# Tuning a nanobody against crystal protein ET79

The starting nanobody lies across the strands of its target, crystal protein ET79 from Bacteroidota, using all three binding loops.

Target sequence: MARSVKMTVNNNTGKVLKLRPQEPVHGKFTSGPPATIEASGSWTCTTRTGGSYGPEGTVTYETDGGNTTVEFYYNHPVGSGASSYRVSANPSDSMGYEIKGSFKGHDQNITFELYPIS

Starting nanobody: QVQLVESGGGLVQAGGSLRLSCAASGRGFFNYVMGWFRQAPGKERESVAAITGFLGSTHYADSVKGRFTISRDNSKNTVYLQMNSLKPEDTAVYYCAAQQQQISLLIELYDYWGQGTQVTVSS

Backbone model:
């Protein structure tokens, strides 16, 4: 069964995010991560034709001249495994974040919201 | 790494109230999804409640809805479980847990665990 995940970053940090190019571990981008994210950006990863694995990968952005990174991990397995999404900032307290979505179904829409730290 | 220490457990009569605390250490506490779990003797550990880090959205197990409230104070790196209208079946060791993924009551998503605090509800 095909799986897809559309991921949207809503960037409320006030900082421009610049992409560190990456390919998915499993699946393929049908809509690739944008080179920069100012307010919002999105990408979509789906099961490769004939593939045995659902979309999985990490998309990493940087800001603050490369001193801050934020990684978006996604894993939407085929079969009965639970989907898993994570945001990892480095430094870990450089920004706030939330992950929203229903986290169910074959075609998921996930939002990563980023917030400034006061 | 995050370290979690629960406190506030004890003996309470049925119908009573108790407030559990979980002190967290480590950078970025305000981003962790926090959960409370419990394990009664001879039973599997079960979910009680979860709360998101930044926005504070909450999820509850059906068995505690309307009686228990999860909350957090990010300035104190602390999460709370207010337990009201306690019943003998609430007797268990209560565990605080943390994870960095989407909010969930699924135990397998939680990476960091406290040592637990005993809650005993007498009839």
């Amino acid at each position: 069964m095909a799986r897809s995940v559309k991921m949207t970053v809503n960037n409320n940090t006030g900082k421009v995010l610049k992409l560190r190019p990456q390919e998915p571990v499993h699946g393929k981008f049908t809509s690739g991560p944008p080179a920069t994210i100012e307010a919002s950006g999105s990408w979509t990863c789906t099961t490769r034709t004939g593939g045995s694995y659902g979309p999985e990968g990490t998309v990493t952005y940087e800001t603050d001249g490369g001193n801050t990174t934020v990684e978006f991990y996604y894993n939407h397995p085929v079969g009965s495994g639970a989907s898993s999404y994570r945001v990892s900032a480095n430094p870990s307290d450089s920004m706030g974040y939330e992950i929203k979505g229903s986290f169910k179904g074959h075609d998921q829409n996930i939002t990563f919201e980023l917030y400034p730290i006061s | 790494q995050v370290q979690l220490v629960e406190s506030g457990g004890g003996l309470v009569q049925a119908g009573g109230s108790l407030r559990l605390s979980c002190a967290a250490s480590g950078r970025g506490f305000f981003n962790y999804v926090m959960g409370w779990f419990r394990q009664a003797p001879g039973k599997e550990r079960e979910s009680v409640a979860a709360i998101t880090g930044f926005l504070g959205s909450t999820h509850y197990a059906d068995s505690v809805k309307g009686r228990f409230t999860i909350s957090r104070d990010n300035s104190k790196n602390t999460v709370y479980l207010q337990m009201n209208s306690l019943k003998p079946e609430d007797t268990a060791v209560y565990y605080c847990a943390a994870q960095q993924q989407q909010i969930s009551l699924l135990i397998e998503l939680y990476d960091y665990w406290g040592q637990g605090t005993q809650v005993t509800v007498s009839s």

Numbering is sequential along each chain, with no antibody scheme. CDR1 meets the target's D93 and M95 through Y97, CDR2 gathers around its E98 and Y115, and CDR3 runs along its S83 through R86.

Every structure and binding change here is a model's prediction, and nothing is measured. Each variant is built on the incumbent, the best design so far, and compared with it.

## 1. L55E/L106N

Problem: The binder's L55 rests against the target's E98 and Y115, while L106 grazes target A82. What happens when both turn polar?

Solution: Predicted affinity rises, and this variant becomes the incumbent. E55 forms a salt bridge with target K100 and a hydrogen bond with Y115, while N106 makes no lasting contact. The bridge plausibly outweighs repulsion from E98, though neither change is tested alone.

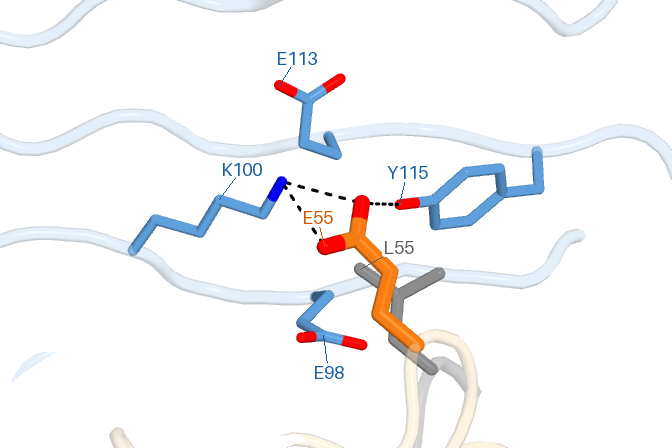
L55E beside target E98, K100, E113 and Y115, with the old side chain gray, the new one orange and target residues blue. The close-ups each come from a single predicted structure, whose polar contacts are dashed; the text goes by what most predictions agree on, which may be fewer bonds.

## 2. S57T/Q102K

Problem: The binder's S57 brushes target E98. Q102 hydrogen-bonds to the backbone of target S83 and Y85 and lies against I99 and F103. Can threonine and lysine stand in?

Solution: The variant ranks far lower. T57 has no steady partner, and K102 retains only the F103 contact. Losing glutamine's backbone bonds is the likely cost.

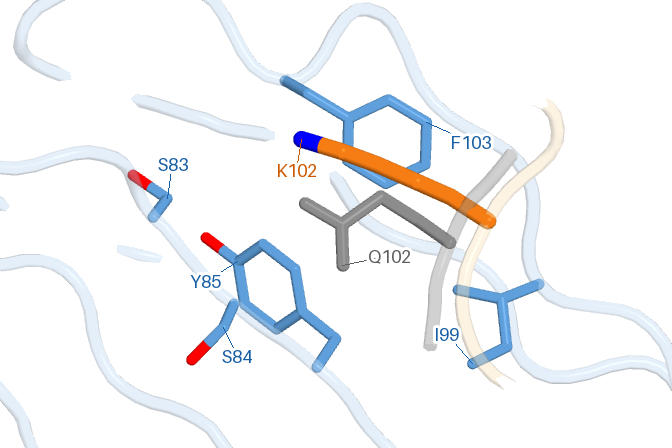
Q102K with target S83, Y85, I99 and F103.

## 3. F30V/N31K/Q102S

Problem: The binder's F30 covers target D93, G96 and I117, N31 bonds to the M95 and Y97 backbone, and Q102 holds S83 and Y85. How does replacing all three fare?

Solution: Predicted affinity falls sharply, and the model cannot place the nanobody reliably. Disturbing two loops at once may remove too many anchors.

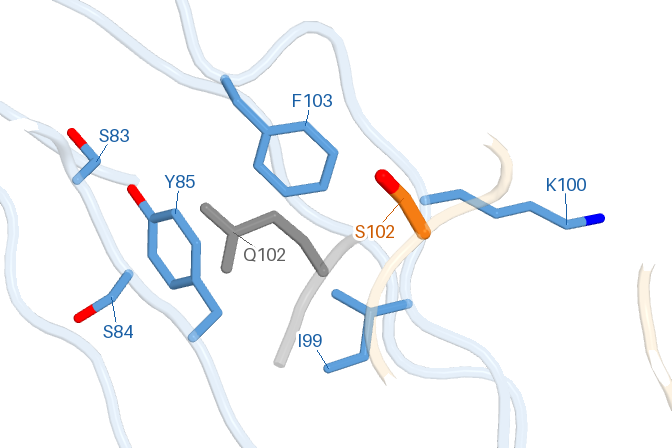
Q102S with target S83, Y85 and F103.

## 4. N31Q

Problem: The binder's N31 sits against target G96 and Y97, bonding to the M95 and Y97 backbone. Does one extra methylene matter?

Solution: The variant is much less likely to bind, by the model. Q31 bonds to the backbone of target S92 and M95 and still touches Y97, but leaves G96. Asparagine's exact reach seems important.

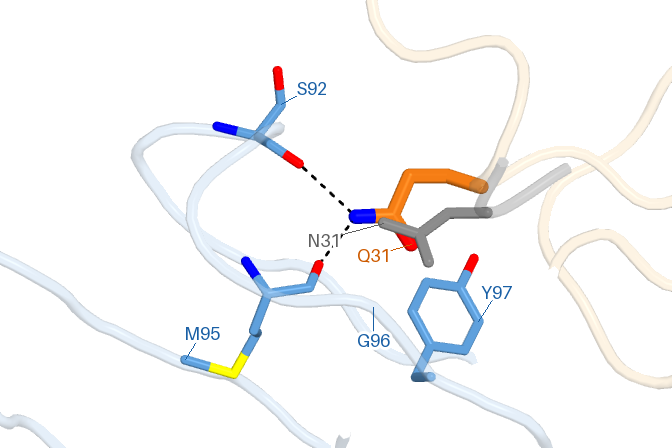
N31Q with target S92, M95, G96 and Y97.

## 5. Q101L

Problem: The binder's Q101 hydrogen-bonds to target S84 and touches Y85 and R86. What does a nonpolar side chain do here?

Solution: The ranking hardly moves, and the incumbent stays. L101 keeps only the R86 contact, suggesting that the S84 bond is dispensable.

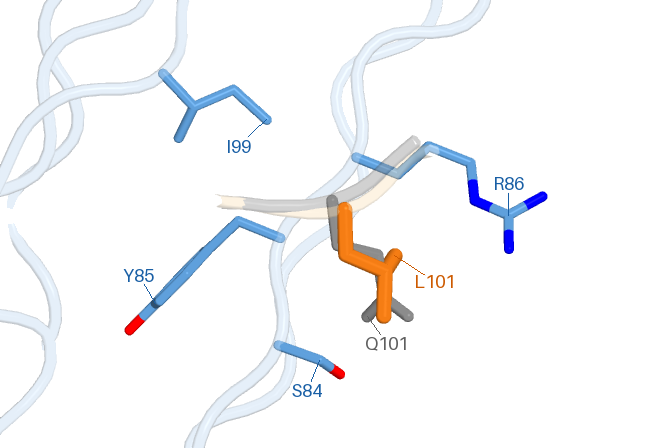
Q101L with target S84, Y85 and R86.

## 6. Q99N

Problem: The binder's Q99, in CDR3, has no steady target partner. Does shortening it register?

Solution: The change is predicted to diminish binding. N99 also touches nothing consistently, and binder Q101 loses its bond to target S84. That bond appears dispensable, so the contacts leave the drop unexplained.

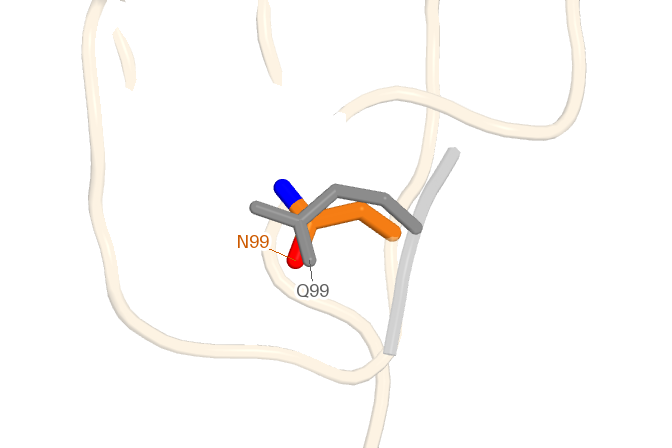
Q99N, with no target residue close enough to draw.

## 7. T52R/G53F/E55Y

Problem: The binder's T52 hydrogen-bonds to target E98, G53 skims it, and E55 pairs with K100. How do larger residues suit CDR2?

Solution: Predicted affinity falls steeply. R52 gains a salt bridge to target E98, Y55 leans on Y97 and Y115, and F53 finds no partner. The K100 bridge disappears, as do CDR1's contacts with D93, suggesting that the bulk displaces the nanobody.

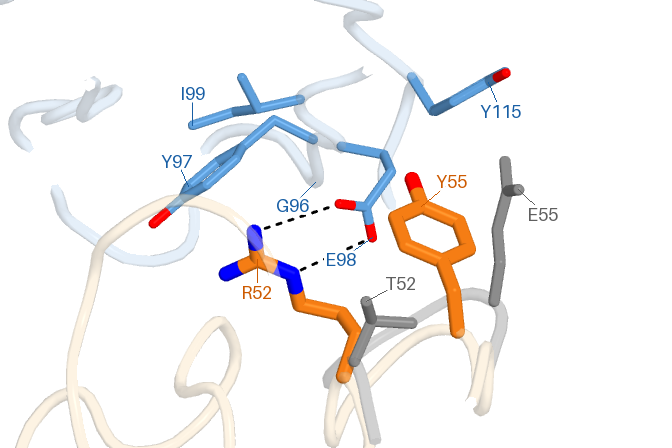
E55Y and T52R near target Y97, E98 and Y115, with the old binder laid onto the new pose.

## 8. R27I/F30L

Problem: The binder's R27 forms a salt bridge with target D93, beside F30's contacts with D93, G96 and I117. Will aliphatic side chains serve?

Solution: This variant ranks far lower, with no dependable pose. Losing the charge, the ring or both could loosen CDR1.

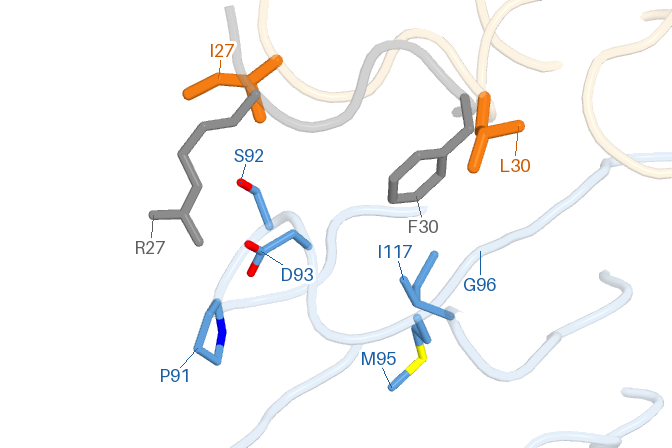
F30L and R27I with target D93, G96 and I117.

## 9. G56K

Problem: The binder's G56 makes only glancing contact with target E98. What does a lysine bring?

Solution: The change is predicted to boost binding and is carried forward. K56 still only grazes E98, so contacts do not explain the gain. A positive charge may ease repulsion between binder E55 and the target's acidic residues.

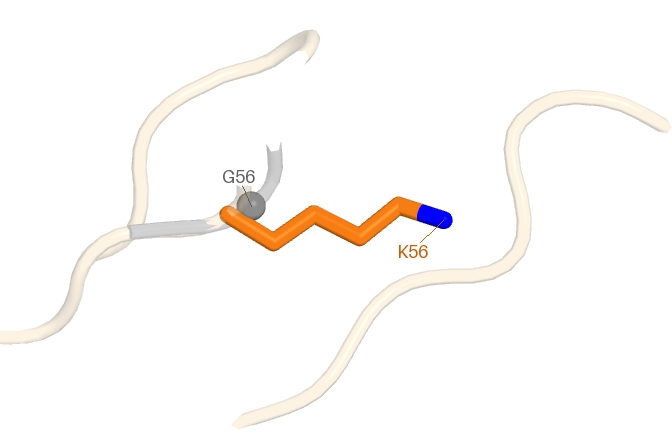
G56K, with no target residue near enough to show.

## 10. N31Y/T52H/E55Y

Problem: The binder's N31 bonds to the target's M95 and Y97 backbone, T52 to E98, and E55 pairs with K100. Can rings take their places?

Solution: By the model, binding becomes far less likely, and the pose is uncertain. Rings probably cannot reproduce these closely fitted polar contacts.

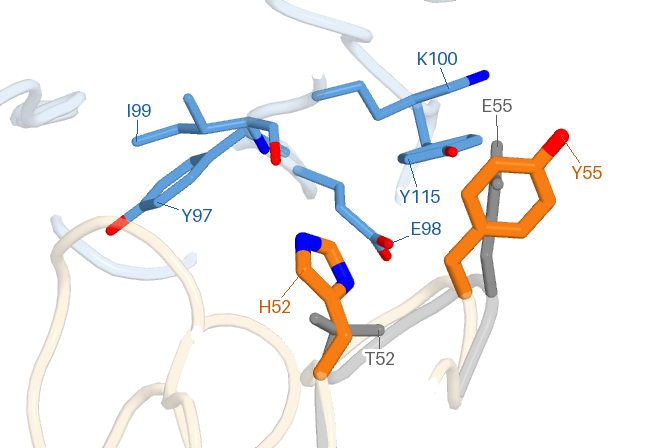
E55Y and T52H near target E98 and K100, with the variant laid onto the earlier design's pose.

## 11. F30G/F54Y/Q100K

Problem: The binder's F30 covers target D93, G96 and I117, F54 meets G96 and Y115, and Q100 hydrogen-bonds to R86. What follows from a change in each loop?

Solution: Predicted affinity falls a long way, with no reliable placement. Glycine removes a packing surface, and the new lysine may repel target R86. The tyrosine's share is unknown.

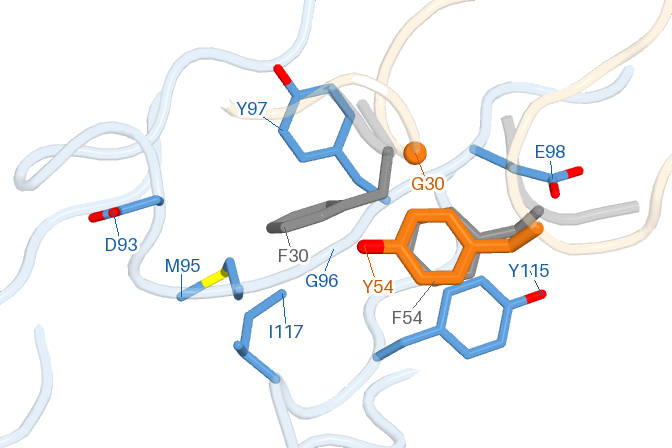
F54Y and F30G with target G96, Y115 and I117.

## 12. G28S/N31Y/D111E

Problem: The binder's G28 and D111 lightly touch target D93 and R86, respectively, while N31 bonds to the M95 and Y97 backbone. Is there room to enlarge all three?

Solution: The variant ranks far lower, and its pose is unresolved. Losing N31 is the leading suspect, given N31Q's result.

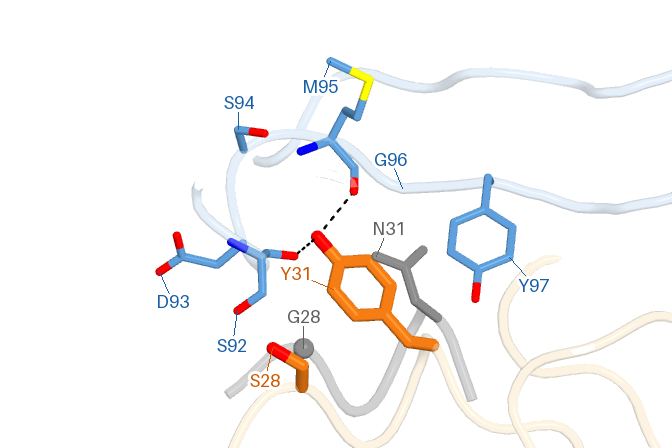
N31Y and G28S with target D93, M95 and Y97.

## 13. N31D/T52L/K56R

Problem: The binder's N31 bonds to the target's M95 and Y97 backbone, T52 bonds to E98, and K56 skims E98. Are these substitutes close enough?

Solution: Together they are predicted to diminish binding greatly, leaving no trustworthy pose. Aspartate and leucine lack side-chain hydrogen-bond donors, which may be the trouble.

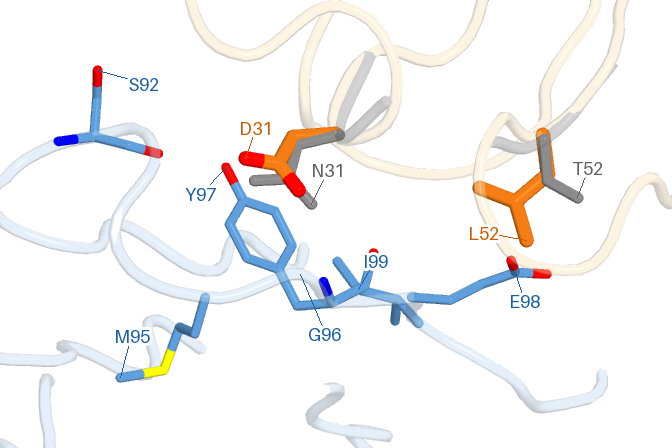
N31D and T52L near target M95, Y97 and E98, with the variant laid onto the earlier design's pose.

## 14. G28A/F30Y/Q101L

Problem: The binder's G28 grazes target D93, F30 covers D93, G96 and I117, and Q101 bonds to S84. How does this trio fare?

Solution: Predicted affinity rises, giving a new incumbent. A28 nestles against target D93, Y30 bonds to its backbone while keeping G96 and I117, and L101 rests on R86. Q101L alone was neutral earlier, so the CDR1 pair probably supplies the gain.

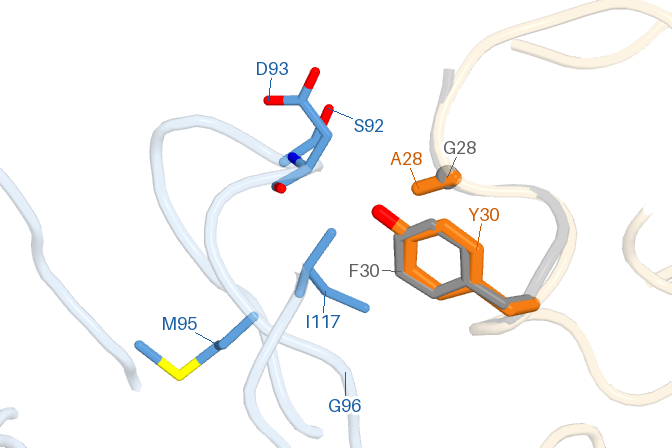
F30Y and G28A with target D93, G96 and I117.

## 15. A28G/G53S/L101R

Problem: The binder's A28 touches target D93, G53 brushes E98, and L101 rests on R86. What do glycine, serine and arginine offer?

Solution: The variant ranks much lower. S53 gains a bond to the target's Y97 backbone, but G28 loses D93. R101 lies against Y85 and R86, where repulsion between arginines may contribute.

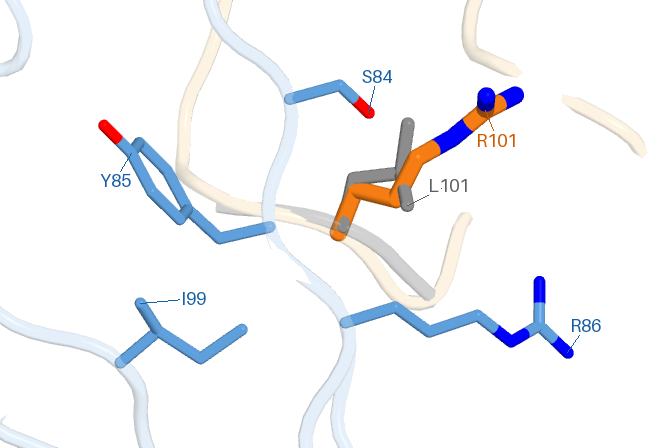
L101R with target Y85 and R86.

## 16. N31S/F54Y/E55P

Problem: The binder's N31 bonds to the target's M95 and Y97 backbone, and F54 meets G96, Y115 and I117. E55 pairs with K100 and bonds to E98 through its own backbone. Does the interface accept these replacements?

Solution: Predicted affinity falls heavily, and no clear pose emerges. Serine shortens the reach at 31, while proline lacks both a charge and a backbone NH. Either could be costly.

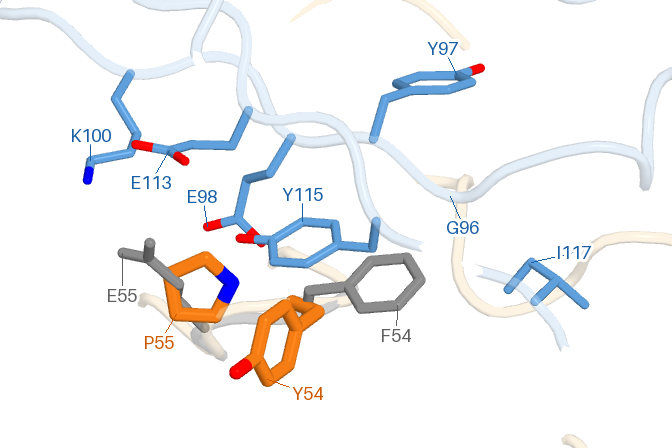
F54Y and E55P near target E98, K100 and Y115, with the variant laid onto the earlier design's pose.

## What ET79 wants from a binder

The best design is variant 14, carrying G28A/F30Y/L55E/G56K/Q101L/L106N. It ranks far above the start, with a confidently predicted interface.

Final nanobody: QVQLVESGGGLVQAGGSLRLSCAASGRAFYNYVMGWFRQAPGKERESVAAITGFEKSTHYADSVKGRFTISRDNSKNTVYLQMNSLKPEDTAVYYCAAQQLQISLNIELYDYWGQGTQVTVSS

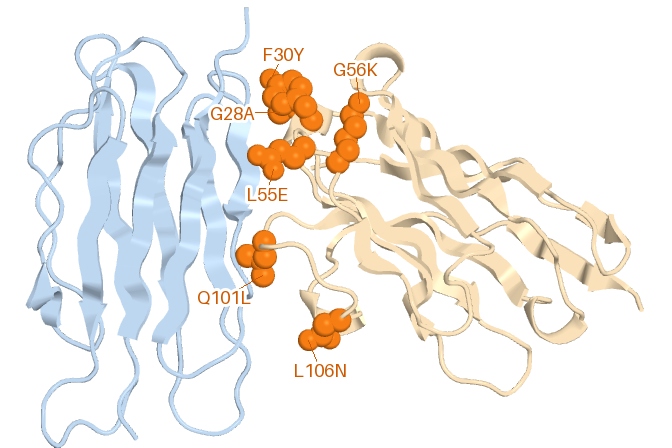
The final complex, target pale blue and binder pale orange, with side chains that differ from the start as orange spheres.

In CDR1, the predictions favor R27, a small A28 and an aromatic Y30 around the target's D93, with N31 bonding to the M95 and Y97 backbone. In CDR2, they favor a compact T52 at target E98, F54 against G96, Y115 and I117, an acidic E55 facing K100, and lysine at 56. In CDR3, they favor Q100 beside target R86 and Q102 along the S83 and Y85 backbone. Binder position 101 accepts glutamine or leucine.

The predictions argue against lengthening the binder's N31 or shortening Q99. Less directly, since these changes come in combinations, they discourage other replacements of N31 or Q102, losing the ring at 30, crowding 52 and 53, and placing positive charge beside the target's R86.